The target was a lipase domain-containing protein from Pierini.

Target sequence: MKEFLIIITLTLVGTSTCLIDRIANPDLGVSSGLLPYCPGVEKNSTFTRETLNRFHMRIYSLTEHGVEIQKDYPIESFFTHIVRDKLFDLKKKTVVYAEAYYDSTFDPLNKKIASLYCNMGYNVLISETLTVLSRHYPKSVRLSRAVGLKIGELLVKLVDNGLDVANLELVGMSIGAHVISYAAKHLIAVRGKKAFKLTGLDPAGPCFRNQPPDEIFSSQDAERVSAIHTNIDVFGMSRAFGQVDFYVNGGEFQPGALPDPVCLAVCSHIKALEYYTHILQYPRSFIGVKCDSIQDARLSKCFGNKERNLAGPLTDFSKPGIYYLPTKLEYPYYAGEEGLVPENEPFEKYTLQVNSEDVYVA

Starting binder sequence: GKKEVFLAHLLFDLYVAYTMFYLMFKRLAAVSDPDSDDGKEYKRLATNPAALAEFTLDFKKKDNPGAFDPKSFYSDDDN

Predicted complex (target, then binder):
């Protein structure tokens, strides 16, 4: 088992480095990452009744004693249940979170997102997509548009019944970033309304890289759109999507993720969600420096710029662009202003830390 | 080529599925260990939501009538 996974991971890393055809002109918009071409993913999809009945939304709420309660309903009847059971407060901000491929709300990381937003006073809705986005990956990509449509239909019901879009945010991890984009596009198409904010957490690259702009996460999907990039050539996507995009440690790999031999590139991808949970907890501590290009971010060549931005709830959308965001290896990961100097470059600092003893006795 | 793309698709599904479940079970184990950093953090969130408010400052104040100022989220408090 471990040897097979090591071989797969080394193949994927080797494939990524061999497939990093450095696009000299990012204005061409063509990415050469993992799985750039997936024929047939543009074709339509729909649900059988049985599949749709297994597609649930989950709402999280707090009791007066601070205990989280969670309720789970099929997406088609979800609106009726939350209204009847008085689980949704129109005066609160609302966040809709869409999960990654093969992700589940049983994962404590998804519970943590829910708890963080509940404690911030949000209605929290999470799409339970394991039952629908766990098919052969190109089929799951194809189905993700239908998943987004169902969420979009729910958003339309909420808005028609008093939800103010100025209080609506959506967050998506990986394929979930494109799912929330499809939901937001539907709301725009049928009601002409934009959510307050969309956040993409390392939006998925495989099978999306060559799709037209109206079929992926984009800056037109909400009033405010931001993305956090952590694995841009393998499971993520290099293109800047939002008005404000953060390339964490350059966006390619995360230095603390590679010591886990099972996880390798996937851990760099998932770091976007892990960082986001800490960004929500420390909203003034994840400070990015503006870059002139994605290539400058990859190469850690942005430190001469003076313009700063915060990742997360305090992002300044009057300062659009690409930002290099340094993190530390250890919890709680934020680097603050200290991280914005070349001497604290995290890959170099990690290597120096590994070699910290004066004499290595082998 | 086409063979490398086919192999990438096949291995992608298996690797990603396995890795996502591996990570989930790893986190479930960490939450069960009260001495781990992840276990301590998840326990704080599950049993004391007020501890989280100390880091993000007063988000619930915006929902209270006496603190009904949308700008209080932006105003002054650091963690």
């Amino acid at each position: 088992m471990k040897e097979f996974l090591i071989i797969i991971t080394l193949t994927l890393v080797g494939t990524s480095t061999c497939l990093i055809d450095r696009i000299a002109n990012p204005d061409l918009g063509v990415s050469s990452g993992l799985l750039p071409y997936c024929p047939g993913v543009e074709k339509n999809s729909t649900f059988t009744r049985e599949t749709l009945n297994r597609f649930h939304m989950r709402i999280y709420s707090l009791t007066e004693h601070g205990v989280e309660i969670q309720k789970d309903y099929p997406i088609e009847s979800f609106f009726t249940h939350i209204v009847r059971d008085k689980l949704f407060d129109l005066k609160k901000k609302t966040v809709v979170y869409a999960e990654a491929y093969y992700d589940s709300t049983f994962d404590p990381l998804n519970k943590k997102i829910a708890s963080l937003y509940c404690n911030m006073g949000y209605n929290v809705l999470i799409s339970e997509t394991l039952t629908v986005l766990s098919r052969h990956y190109p089929k799951s990509v194809r189905l993700s548009r239908a998943v987004g449509l169902k969420i979009g239909e729910l958003l339309v019901k909420l808005v028609d019944n008093g939800l103010d879009v100025a209080n609506l945010e959506l967050v998506g991890m990986s394929i979930g970033a494109h799912v929330i984009s499809y939901a937001a596009k539907h709301l725009i198409a049928v009601r002409g309304k934009k959510a307050f904010k969309l956040t993409g957490l390392d939006p998925a690259g495989p099978c999306f890289r060559n799709q037209p702009p109206d079929e992926i996460f984009s800056s037109q999907d909400a009033e405010r759109v931001s993305a956090i990039h952590t694995n841009i050539d393998v499971f993520g996507m290099s293109r800047a999507f939002g008005q404000v995009d953060f390339y964490v440690n350059g966006g390619e790999f995360q230095p603390g993720a590679l010591p886990d031999p099972v996880c390798l590139a996937v851990c760099s991808h998932i770091k976007a969600l892990e960082y986001y949970t800490h960004i929500l907890q420390y909203p003034r501590s994840f400070i990015g420096v503006k870059c002139d290009s994605i290539q400058d971010a990859r190469l850690s060549k942005c430190f001469g710029n003076k313009e700063r931005n915060l990742a997360g709830p305090l992002t300044d959308f009057s300062k659009p662009g690409i930002y290099y965001l340094p993190t530390k290896l250890e919890y709680p990961y934020y680097a603050g202003e200290e991280g914005l100097v070349p001497e604290n470059e995290p890959f170099e600092k990690y290597t120096l830390q590994v070699n910290s003893e004066d004499v290595y006795v082998a | 080529g086409k063979k490398e793309v086919f192999l990438a698709h096949l291995l992608f599904d298996l690797y990603v599925a396995y890795t996502m479940f591996y990570l989930m079970f790893k986190r479930l184990a960490a939450v069960s260990d009260p001495d781990s950093d992840d276990g301590k953090e998840y326990k704080r969130l599950a049993t004391n939501p007020a501890a989280l408010a100390e880091f993000t400052l007063d988000f619930k104040k915006k929902d209270n009538p006496g603190a009904f100022d949308p700008k209080s989220f932006y105003s002054d408090d650091d963690n």

All structures and mutation effects were computed predictions, not measurements.

## Round 1: H9V/Y22F

With H9V/Y22F installed, the design was predicted to be an inferior binder, and the starting sequence remained the incumbent. In the binder's first helix, His9 had rested against target Leu35, Cys38 and Pro138, while Tyr22 had hydrogen-bonded to target Asp260. The mutations removed the histidine ring and the tyrosine hydroxyl, but the variant could not be placed reliably, leaving the cause unresolved.

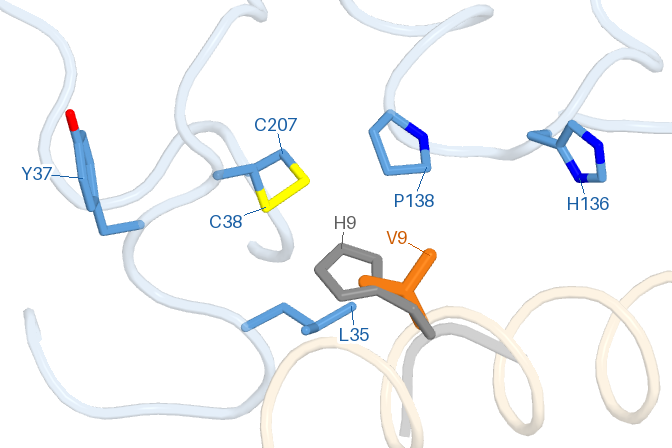
H9V is shown with the old side chain in gray, the new one in orange, and target residues including Leu35, Cys38 and Pro138 in blue. Dashes in these pictures mark polar contacts in a single prediction; the text follows the consensus of the predictions, so the two can differ.

## Round 2: L28F/F59I

The L28F/F59I variant showed essentially unchanged predicted binding and was not retained. Binder position 28 touched target Pro108 as either leucine or phenylalanine. In the third helix, Ile59 reached target Pro283, whereas Phe59 had lacked a consistent partner. The pose shifted and other contacts came and went, with no evident net benefit.

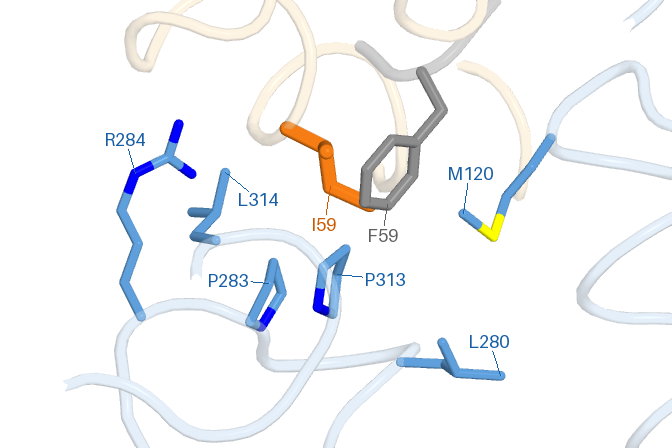
F59I is shown near target Leu280, Pro283 and Arg284, with the old binder superimposed on the new pose.

## Round 3: L10Y/F55Y

The L10Y/F55Y variant gained substantially in predicted affinity and became the incumbent. Binder position 10, in the first helix, made no consistent target contact before or after, and position 55, in the third, lost its contact with target Gln281. The binder repositioned, bringing its Leu28 and Tyr42 against target Phe106 and its Phe59 against target Tyr102, while its Glu41 lost a salt bridge to target Lys112. The benefit may have arisen indirectly from this new packing on aromatic side chains, and neither mutation could be credited alone.

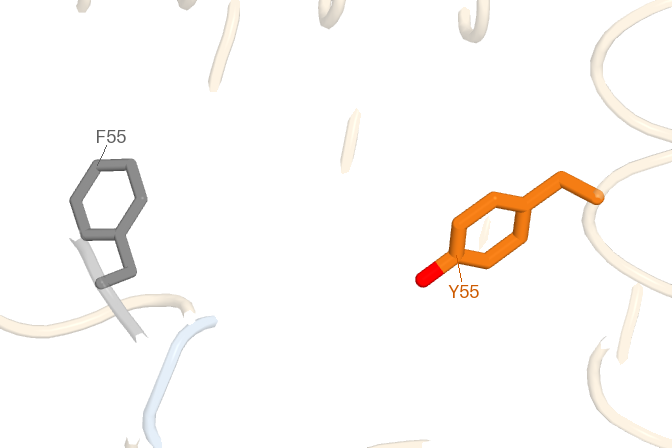
F55Y is shown with the old binder superimposed on the new pose and no target residue close enough to draw.

## Round 4: K60I

With K60I installed, the design was modelled as a superior binder and replaced the incumbent. Lys60, in the binder's third helix, had hydrogen-bonded to target Tyr102, which isoleucine only grazed. Elsewhere, binder Val5 gained contacts with target Tyr37 and Pro39, and target His136 exchanged a hydrogen bond with binder Asp13 for one with the backbone of binder Gly66. The local contacts did not explain the improvement, although these distant adjustments may have contributed.

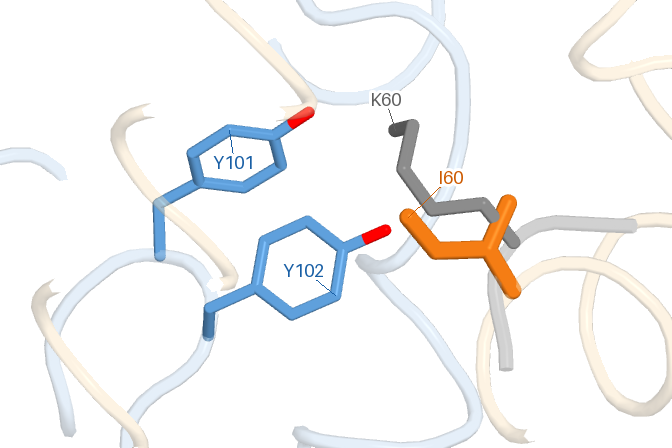
K60I is shown beside target Tyr101 and Tyr102.

## Round 5: Y18F/F73M

The Y18F/F73M variant showed poorer predicted binding and was set aside. Binder position 18 still touched target Val262 without its hydroxyl. In the fourth helix, Phe73 had lain against target Pro39, His136 and Pro138, but methionine kept only the histidine contact. Binder Val5 and Tyr74 also lost contact with target Pro39. Aromatic rings pack well against prolines, making F73M a plausible cause, although Y18F could not be excluded.

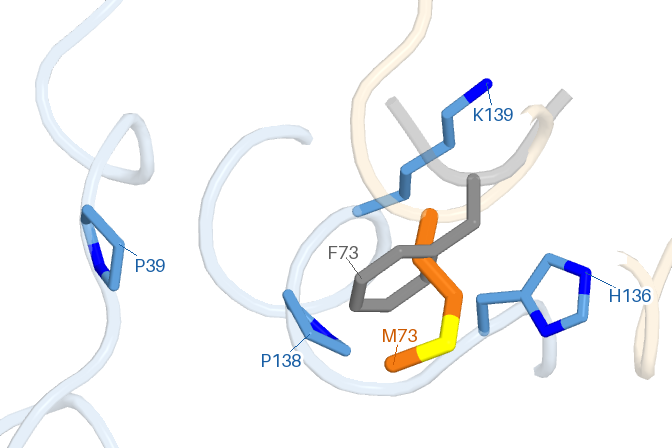
F73M is shown with target Pro39, His136, Pro138 and Lys139.

## Round 6: F73D

The F73D variant lost predicted affinity, so the incumbent stood. Aspartate kept none of the ring's contacts with target Pro39, His136 and Pro138. The pose also shifted, and binder Val5 left target Tyr37 and Pro39. A short, charged side chain appeared ill suited to this proline-lined surface.

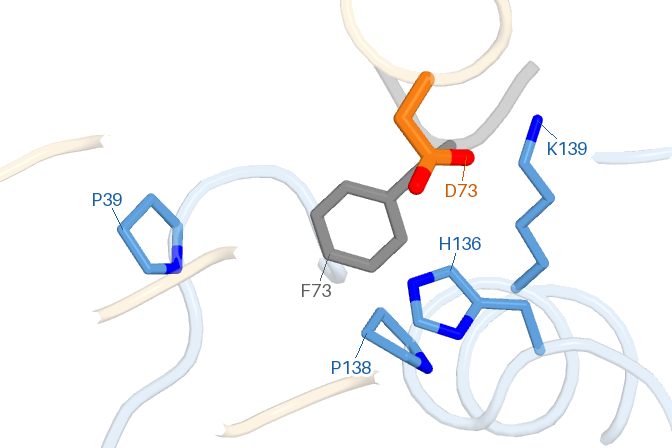
F73D is shown with target Pro39, His136, Pro138 and Lys139.

## Round 7: M24D/F59M

With M24D/F59M installed, the design was predicted to be a far inferior binder and was discarded. Met24, in the binder's first helix, had touched target Phe106 and Asp107, whereas aspartate placed a negative charge near target Asp103 and Asp107. Binder Met59 also lost the packing that phenylalanine had made with target Tyr102 and Leu130. Charge repulsion and lost packing were both plausible causes, but their shares were not separated.

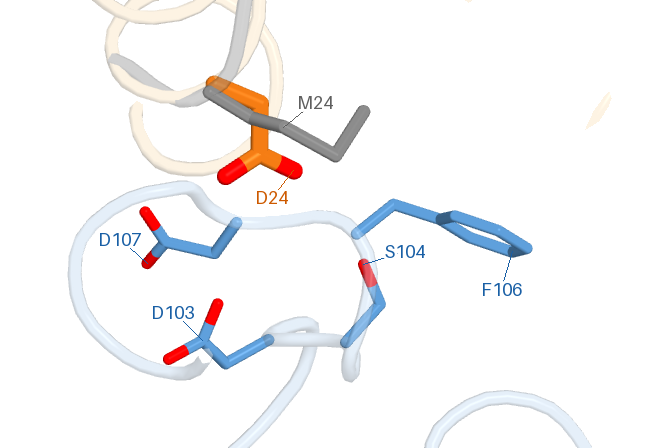
M24D is shown beside target Asp103, Phe106 and Asp107.

## Round 8: A17P/G66D

The A17P/G66D variant showed weaker computed binding and was not kept. Binder position 17 still touched target Tyr102, and loop position 66 kept its backbone hydrogen bond to target His136. However, binder Val5 lost its packing on target Tyr37 and Pro39, and binder His9 lost a hydrogen bond to the Tyr37 backbone. Proline, which cannot donate a helical hydrogen bond, may have strained the first helix, or replacing glycine may have constrained the loop.

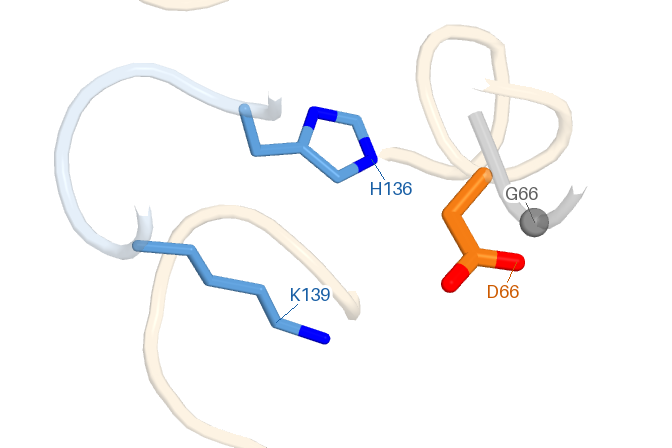
G66D is shown near target His136 and Lys139.

## Round 9: F73Q

The F73Q variant lost modelled affinity, leaving the incumbent in place. Binder Gln73 touched and hydrogen-bonded to target His136 but gave up target Pro39 and Pro138. Methionine, aspartate and glutamine had now all failed to retain those contacts, suggesting that covering the prolines mattered more than adding a polar bond.

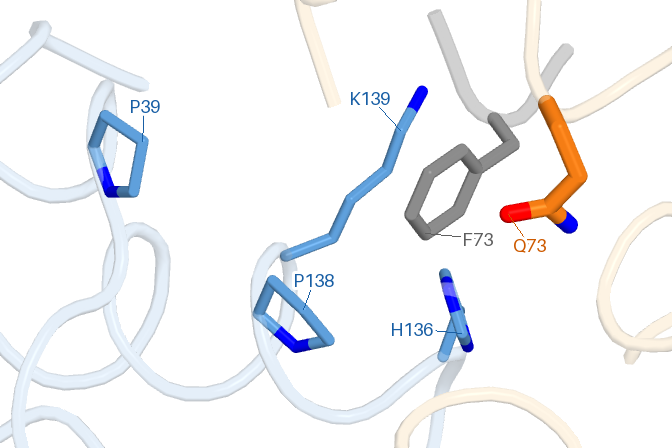
F73Q is shown with target Pro39, His136, Pro138 and Lys139.

## Round 10: D78K

With D78K installed, the design was expected to be an inferior binder and was dropped. Asp78, in the binder's C-terminal tail, had touched target Ser45, hydrogen-bonded to the backbone of target Thr46 and formed a salt bridge with target Arg142. Lysine found no consistent partner, probably because it could neither accept a hydrogen bond nor pair with the positively charged arginine.

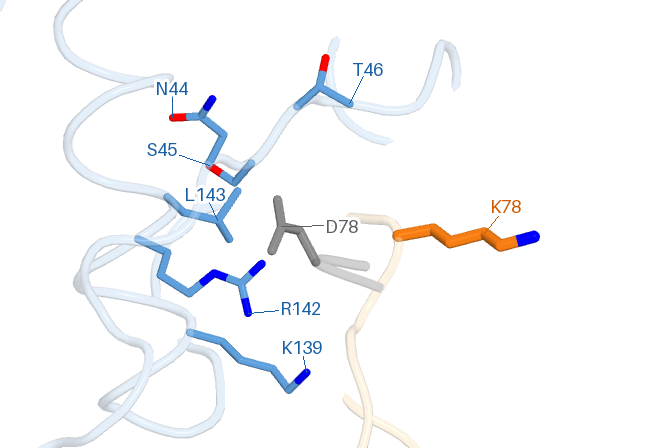
D78K is shown with target Ser45, Thr46 and Arg142.

## Round 11: M20R

The M20R variant showed much poorer predicted binding and was rejected. Like methionine, Arg20 in the binder's first helix contacted target Tyr102, Asp103 and Ile270, and it added a salt bridge to Asp103. Elsewhere, binder Tyr15 lost its hydrogen bond to the backbone of target Val262, and binder Val5 and Phe73 left target Pro39. Fitting a larger, charged group into a partly nonpolar site may have cost more than the salt bridge returned.

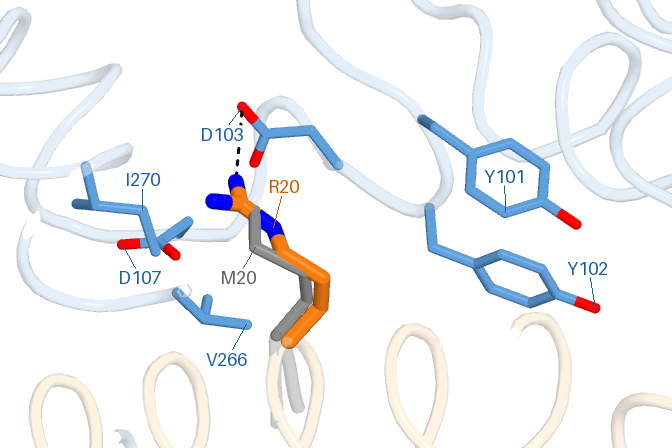
M20R is shown among target Tyr102, Asp103 and Ile270.

## Round 12: M24R

The M24R variant roughly kept its predicted affinity and did not displace the incumbent. Binder Arg24 gave up methionine's contact with target Phe106 but formed salt bridges with target Asp103 and Asp107 and a hydrogen bond to the backbone of target Tyr102. These gains may have been offset by lost packing and the cost of stripping water from the charges. Tolerance of arginine was consistent with the repulsion proposed for aspartate here.

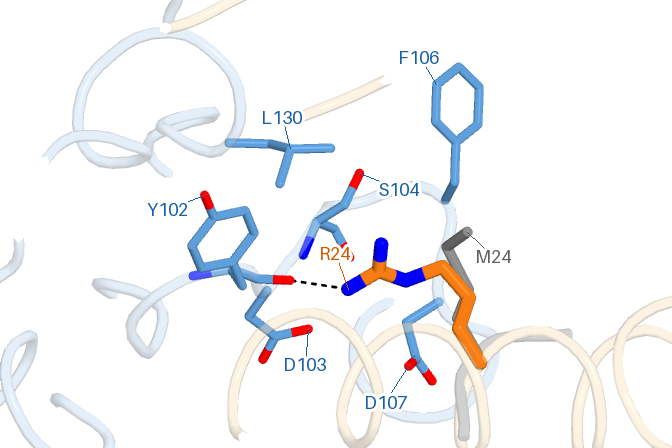
M24R is shown beside target Tyr102, Asp103, Phe106 and Asp107.

## Round 13: K26R

With K26R installed, the design was modelled as an equivalent binder, and the incumbent was kept. Lys26, in the binder's first helix, had formed a salt bridge with target Asp260, whereas arginine made only marginal contact. This suggested that the bridge contributed little.

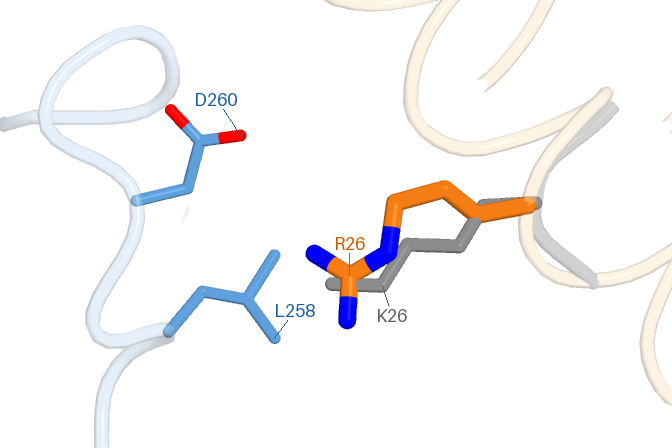
K26R is shown near target Leu258 and Asp260.

## Round 14: T19I

The T19I variant showed about the same predicted binding and was not adopted. Ile19, in the binder's first helix, kept threonine's contacts with target Cys263 and Val266 and added target Val262. Binder Tyr18 and Tyr22 lost their packing on that valine, so contact appeared to have been redistributed rather than increased.

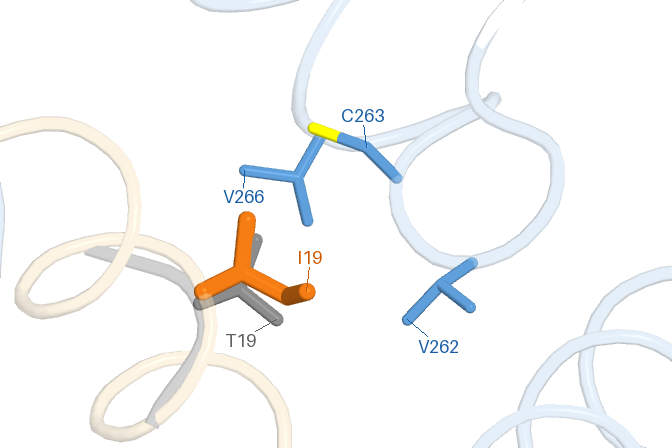
T19I is shown with target Val262, Cys263 and Val266.

## Final design and target preferences

The best design was the L10Y/F55Y/K60I variant from round 4. Its interface was confidently modelled, and its predicted binding was far better than that of the starting design.

Final binder sequence: GKKEVFLAHYLFDLYVAYTMFYLMFKRLAAVSDPDSDDGKEYKRLATNPAALAEYTLDFIKKDNPGAFDPKSFYSDDDN

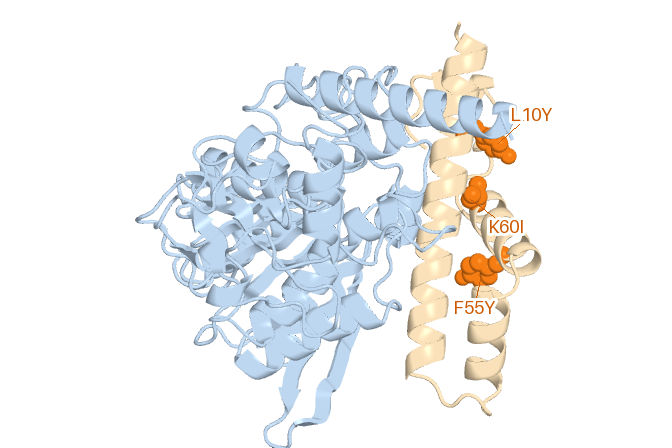
The final complex is shown with the target in pale blue, the binder in pale orange, and side chains that differ from the start as orange spheres.

The predictions favored an interface carried by the binder's first helix and C-terminal region. Single mutations supported an uncharged, flexible Met20 against target Tyr102 and Ile270, an aromatic Phe73 across target Pro39, His136 and Pro138, and an acidic Asp78 beside target Arg142. Paired mutations gave weaker support for keeping binder His9, Tyr22 and, in the final pose, Phe59. The binder's nonpolar Phe12 and Val16, hydrogen-bonding Asp13 and Tyr15, and salt-bridging Arg27 also lined the interface but were not varied.

The predictions also favored binder Tyr10 with Tyr55, and Ile60, despite little direct target contact, and tolerated Ile19, Arg24 or Arg26. They disfavored arginine at binder position 20, aspartate or glutamine at 73, lysine at 78 and, less certainly, aspartate at 24 and proline at 17. Preserving nonpolar packing generally fared better than replacing it with new salt bridges or hydrogen bonds.